# Interface changes in a minibinder against a HicB-like antitoxin

Target, a bacterial HicB-like antitoxin domain-containing protein (possibly a single domain of it): MEYTYTVIYEPAEDDGYLVHVPALNGATTHGTTKAEARAMAKDMIQGYIESLLKGGQLPPEESKGAYRGERVTVKIRVSVTV

Starting minibinder, 81 residues: MKIYLSKDPDGDLIVYIRPKKKNEWLLIAVPKSFAEVLAEAFEALMSKEKEVILETPNAKYYIKLIEKDENSILIKVKKLN

Modelled complex:
Amino acid sequence: MEYTYTVIYEPAEDDGYLVHVPALNGATTHGTTKAEARAMAKDMIQGYIESLLKGGQLPPEESKGAYRGERVTVKIRVSVTV
Amino acid sequence: MKIYLSKDPDGDLIVYIRPKKKNEWLLIAVPKSFAEVLAEAFEALMSKEKEVILETPNAKYYIKLIEKDENSILIKVKKLN
Repeated sequence: MEYTYTVIYEPAEDDGYLVHVPALNGATTHGTTKAEARAMAKDMIQGYIESLLKGGQLPPEESKGAYRGERVTVKIRVSVTV
Repeated sequence: MKIYLSKDPDGDLIVYIRPKKKNEWLLIAVPKSFAEVLAEAFEALMSKEKEVILETPNAKYYIKLIEKDENSILIKVKKLN
């Protein structure tokens, strides 16, 4: 399953970036560059969605045009032993 | 990068970064390996150290104490590689 969310970057006070995921209750991480912050955001999104699915909950849906920012896609794979 | 570290009542380390355009500290999520570096730095800098160099398999960090309170520190973190 693929999930796509908007991420929003903002500069940190000193250097580097914060990156926010508004659709995931504003979950936030950081990176020293935008590329690093994007990678950290994808990892955070993946963990967030996997936790929800493990708990029997559906991932939040993001309304079209709700946010201005970069669209990032994560792929969630569930291993099936049978 | 400037990072504010505080311990919550359960003893967990809470990590904050301040946005350039805001006058507030925002709680952030960090990878486990970096959280371990920050925890080790917290213990050293809350004791008597003023700076530390700490390593993970993937990176080396220079961490300098800027300010210290009873349960919190403000630090400067520089990735060396």

The site comprised an acidic stretch of the target from E10 to D15, a strand surface formed by L18, H20 and A27 to H30, and the helical residues M40 and M44. Binder loop residues R18, K20 and A29 made backbone-to-backbone hydrogen bonds with target E13, P11 and T28, respectively. Binder R18, K22 and K76 formed salt bridges with target E13, E10 and D14.

All structures and outcomes were computed, so each gain or loss in binding is a prediction rather than a measurement. Each candidate was made from, and compared with, the best design so far, termed the incumbent. Residues belong to the binder unless assigned to the target.

## The target strand from T28 to H30

I28S+F34T ranked far lower than the starting design. I28 had rested against target T28 and T29, whereas the helical F34 had no consistent target contact. The candidate could not be placed reliably on the target. Serine would remove most of the nonpolar surface at position 28, although loss of the phenylalanine might also have disturbed the binder's fold.

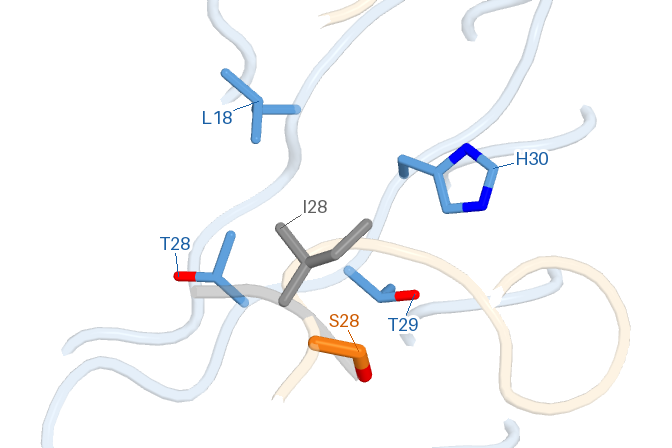
I28S overlaid on the earlier pose near target L18, T28, T29 and H30, with the old side chain gray, the new one orange and target residues blue. Only one of the repeated predictions is pictured each time, with dashes for its possible hydrogen bonds; some don't hold up in repeat predictions, and the text doesn't count them.

I17Y+I28L greatly reduced predicted binding. I17 had lain against target L18 and H30, and I28 against the neighboring target threonines. No dependable complex emerged. Tyrosine adds bulk and leucine moves a branch point, so either could have fitted this surface poorly.

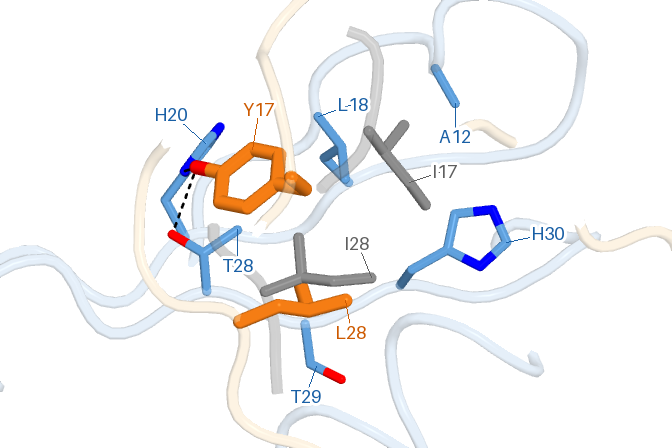
I17Y+I28L beside target L18, T28, T29 and H30.

With I28W+F34M, the design ranked much lower. A large indole replaced the isoleucine facing target T28 and T29, while position 34 had no stable contact to lose. The binding mode was uncertain, leaving crowding at the strand as one possible cause.

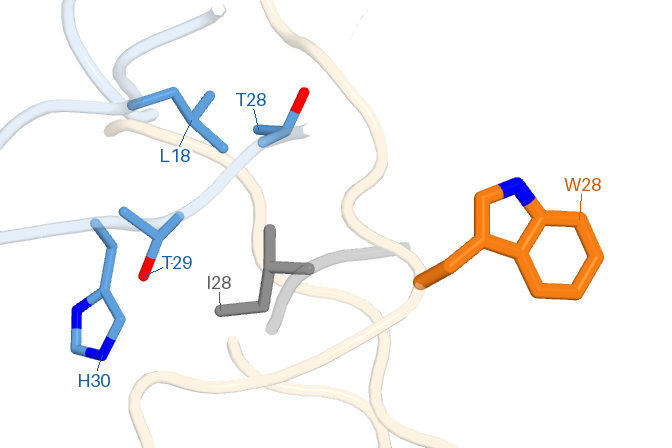
I28W overlaid on the earlier pose near target T28 and T29.

## Target D14 and the surface around L18

K2E+L26M reduced predicted binding. K2, on the first strand, had contacted target D14, and loop residue L26 had only grazed target E10 and H20. The new contacts could not be established, but a glutamate beside target D14 would be expected to introduce charge repulsion.

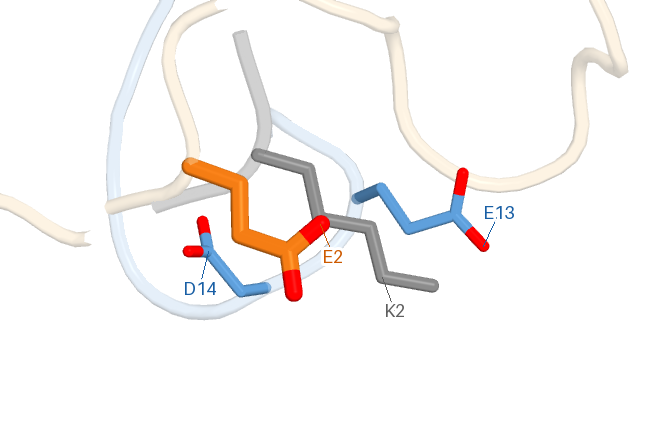
K2E beside target E13 and D14.

K2I+L26I ranked far higher and became the incumbent. I2 retained the contact with target D14 despite lacking a positive charge. I26 exchanged leucine's marginal contacts for packing against target L18 and T28. Its branch close to the backbone may have suited the methyl groups of those residues, although the separate contributions of the two changes were unresolved.

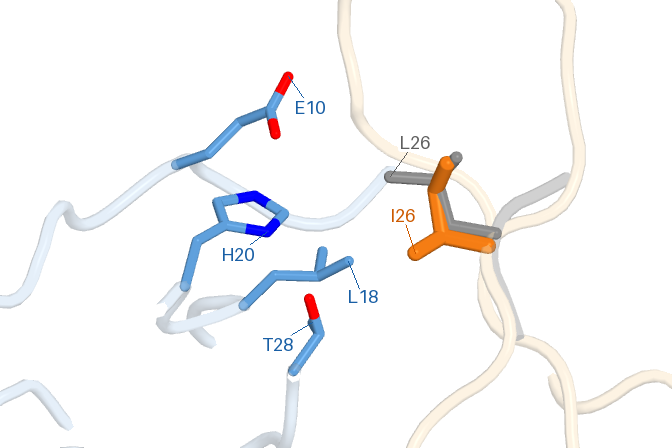
L26I among target E10, L18, H20 and T28.

Against this incumbent, M1K+I28Y sharply reduced predicted binding. M1 had made a backbone hydrogen bond to target D14 and leaned on target H30, while I28 had covered target T28 and T29. No reliable placement was found. A charge beside the histidine or a bulky ring over the threonines could have been responsible.

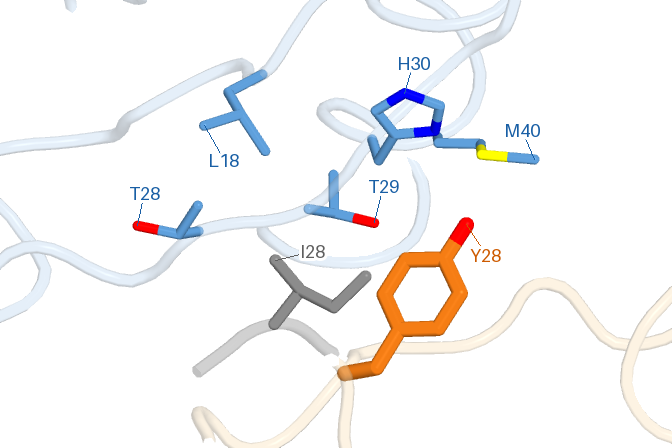
I28Y near target T28, T29, H30 and M40.

## The target segment from P11 to D14

K20M+L27F ranked far lower. K20 had hydrogen-bonded to the backbone of target P11 and lain along target P11 and E13, whereas L27 had scarcely reached target T28. The candidate's position was uncertain. Methionine can make the same backbone bond, which suggests that the lost charge or the added ring at position 27 was at fault.

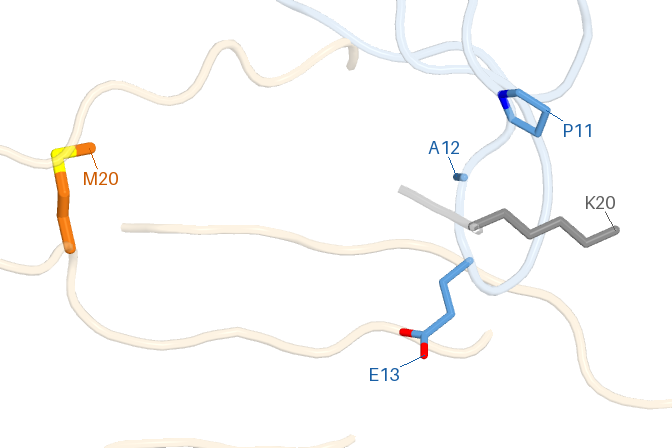
K20M overlaid on the earlier pose near target P11, A12 and E13.

For I2K+K20L, predicted binding was greatly reduced. K2 still touched target D14, and L20 kept both the backbone bond to target P11 and the packing against target P11 and E13. The contacts therefore did not explain the result. Lysine at position 20 may have complemented the acidic surroundings, or isoleucine at position 2 may have contributed to the earlier gain.

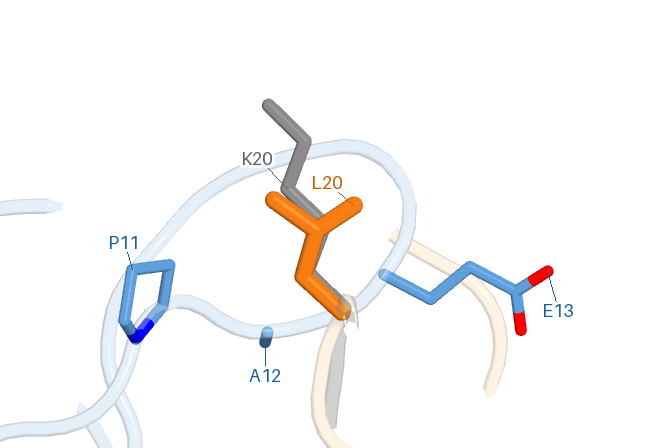
K20L beside target P11, A12 and E13.

## Target L18, H30 and the helical methionines

M1N+I2N+I17Y+P31F ranked far below the incumbent. The original residues had spanned the site, with M1 and I2 at target D14, M1 and I17 at target H30, and P31 at target M40. The candidate had no well-defined binding mode. The effect of a more polar N-terminus could not be separated from that of the added aromatic rings.

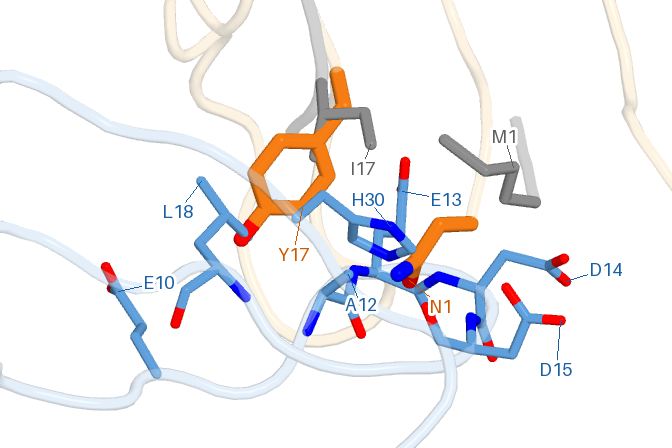
I17Y and M1N overlaid on the earlier pose near target D14, D15, L18 and H30.

I17M+A29I improved predicted binding, and both changes were carried forward. M17 kept the contacts with target L18 and H30. Like the alanine in the incumbent, I29 made backbone hydrogen bonds to target T28 and T29 and touched target M44. A larger nonpolar group against that methionine, or a more flexible one at position 17, may have fitted better. The gain came despite I26 losing contact with target L18, and I28 with target T29.

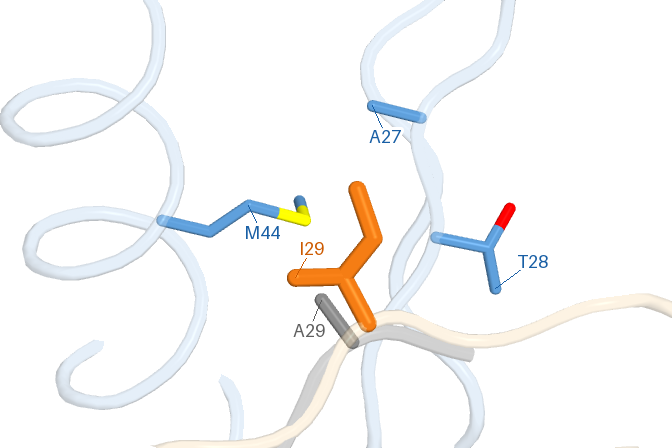
A29I beside target A27, T28 and M44.

M17H+I28Q ranked much lower. Polar groups replaced the methionine lying on target L18 and H30 and the isoleucine on target T28, and no trustworthy complex was obtained. Burying polar side chains without hydrogen-bond partners is costly, which could account for the loss.

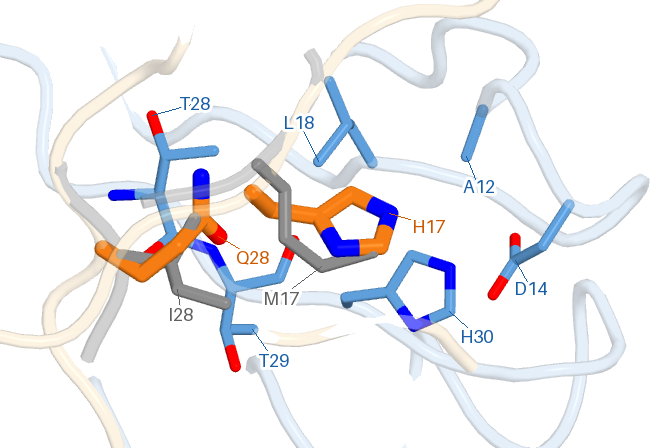
M17H+I28Q near target L18, T28, T29 and H30.

With M1H+P19F, predicted binding was strongly reduced. M1 had contacted target H30 and made backbone hydrogen bonds to target D14 and D15, while P19 had sat against target E10 and L18. The new arrangement was unresolved. Phenylalanine may have been too large for a position between the backbone-bonded R18 and K20, though H1 could also have contributed.

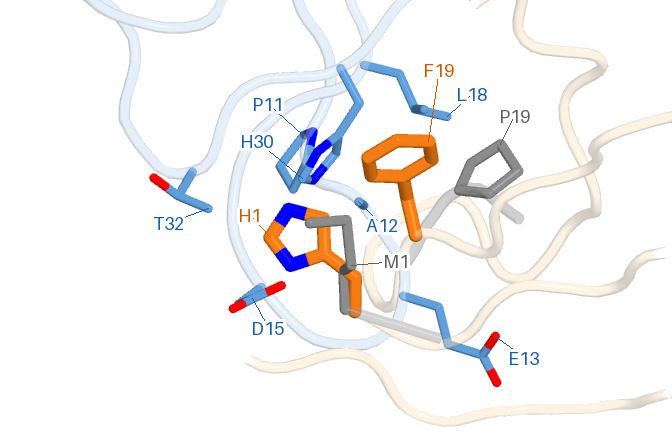
M1H+P19F overlaid on the earlier pose near target P11, D15, L18 and H30.

V30G+K79H ranked far lower. V30 had only brushed target T29, and the strand residue K79 had no persistent target contact, so the old contacts offered little explanation. The candidate could not be positioned with confidence. Glycine may have loosened the loop between I29 and P31, which met target M44 and M40.

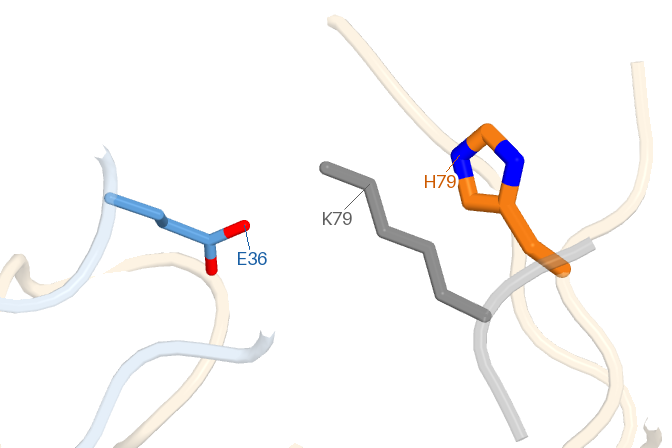
K79H overlaid on the earlier pose near target E36.

## The binder loops facing target E10 and T28

P19A+K21G+L27P+K50E ranked higher and became the incumbent. A19 stayed against target E10 but lacked proline's contact with target L18. P27, like the leucine, only skimmed target T28, and positions 21 and 50 had no consistent target contact before or after. No new contact explained the gain. Exchanges involving proline and glycine alter backbone freedom, so the loops may have adopted their bound shape more readily.

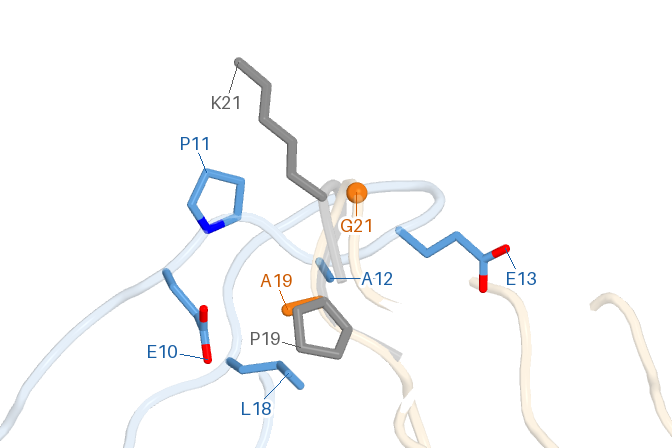
P19A and K21G near target E10, P11, E13 and L18.

K20I+I28Y greatly reduced predicted binding. K20 had packed against target P11 and bonded to its backbone, and I28 had contacted target T28. No reliable complex was modelled. The result matched the earlier losses with nonpolar residues at position 20 and tyrosine at position 28, without distinguishing between them.

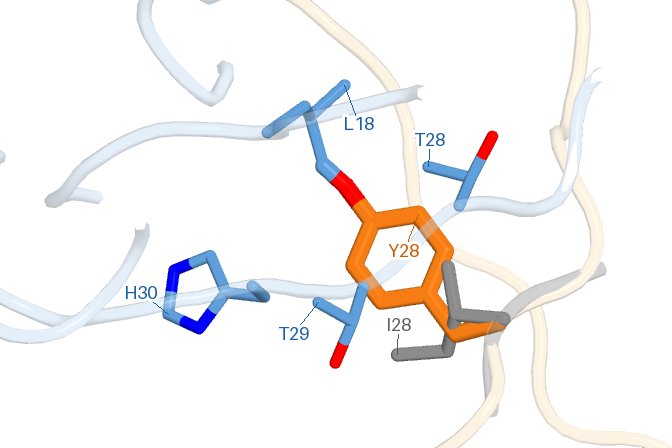
I28Y beside target L18, T28, T29 and H30.

## The binder N-terminus

I2E+M17A ranked far lower. Whereas I2 had rested on target D14, E2 made only glancing contact with target E13 and D14, consistent with repulsion between acids. A17 lost target H30 and hardly reached target L18, suggesting that alanine was too short. G21 gained a backbone hydrogen bond to target E13, but R18 lost its salt bridge to that residue and I26 lost its packing against target T28.

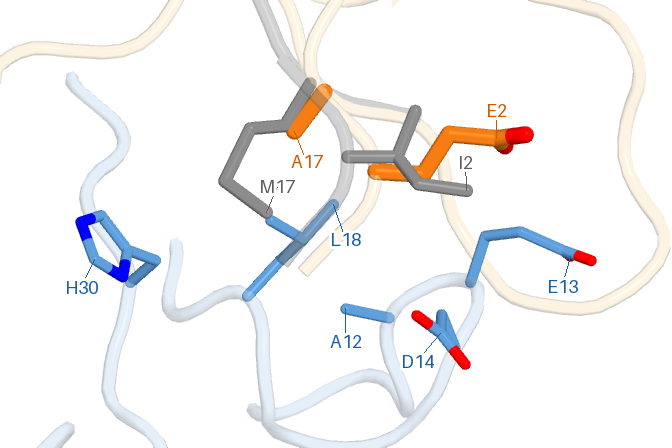
I2E+M17A near target E13, D14, L18 and H30.

M1P+K7R+F42Y+K48G left predicted binding essentially unchanged, and the incumbent was retained. P1 preserved the contact with target H30 but not the backbone hydrogen bond to target D14. Positions 7, 42 and 48 had no steady contact with the target in either design. Unless the changes offset one another, that hydrogen bond appeared dispensable.

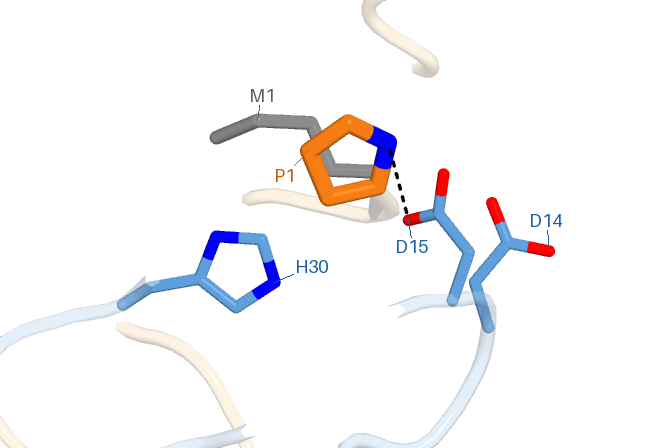
M1P beside target D14, D15 and H30.

## Target glutamates E10 and E13

For R18K+K22I, predicted binding was much reduced. K18 kept the backbone bond and packing with target E13 but did not reproduce arginine's salt bridge. I22 could not replace the salt bridge from K22 to target E10 and made little contact there. M1 also lost contact with target H30. Weaker charge pairing was a plausible cause, and arginine's longer reach may explain why lysine did not substitute for it.

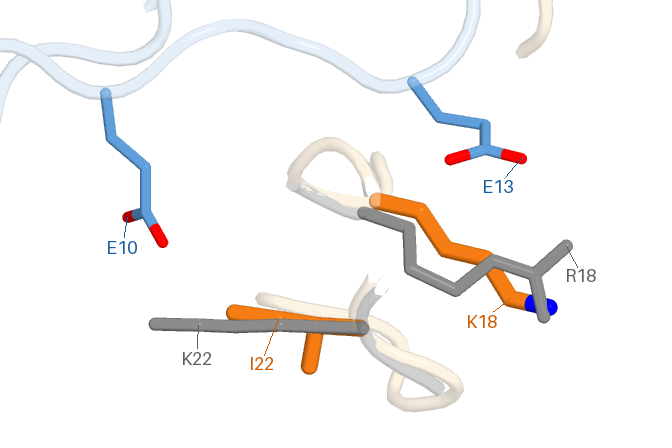
R18K+K22I beside target E10 and E13.

R18N+I26K ranked far below the incumbent. N18 retained only the backbone bond to target E13, losing both the packing and the salt bridge. K26 gave up isoleucine's contact with target T28 and formed a salt bridge with target E10, while G21 gained a backbone hydrogen bond to target E13. These new polar contacts apparently did not compensate for those lost.

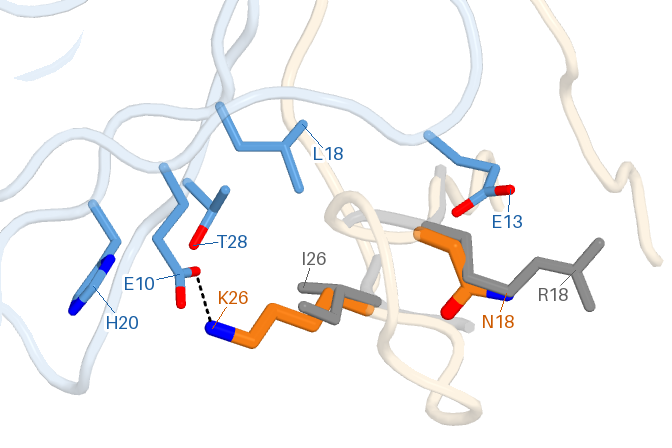
R18N+I26K near target E10, E13 and T28.

## The complete interface

The best design overall carried K2I+I17M+P19A+K21G+L26I+L27P+A29I+K50E. It ranked far higher than the starting design, and its interface was predicted with confidence.

Final sequence: MIIYLSKDPDGDLIVYMRAKGKNEWIPIIVPKSFAEVLAEAFEALMSKEEEVILETPNAKYYIKLIEKDENSILIKVKKLN

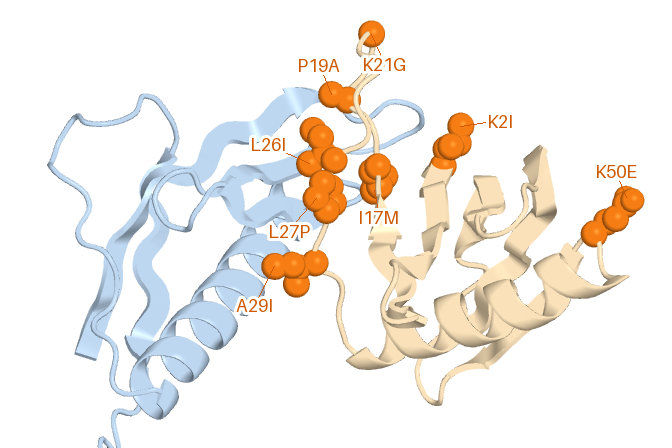
The final complex, with the target pale blue, the binder pale orange and side chains that differ from the start shown as orange spheres.

Because every candidate combined changes, the preferences at individual positions remain inferences. Along the target's acidic stretch, the predictions favored backbone pairing supported by positive side chains. R18 and K20 bonded to the backbone of target E13 and P11, while R18, K22 and K76 formed salt bridges with target E13, E10 and D14. Every candidate that replaced R18, K20 or K22 ranked far lower; K76 was never varied. Positive charge was not favored everywhere, as the best design had isoleucine at position 2 beside target D14.

On the target's strands and helix, the predictions favored medium-sized nonpolar side chains: M17 against target L18 and H30, I26 and I28 against target T28, and I29 against target M44 with its backbone bonded to the strand. M1 on target H30 and P31 on target M40 completed this surface, with proline tolerated at position 1 and alanine sufficient at position 19. The predictions argued against aromatic bulk at positions 17, 19 and 28, an acid at position 2, and small or polar residues at positions 17 and 28. No candidate that replaced I28, even with leucine, approached its incumbent in predicted binding.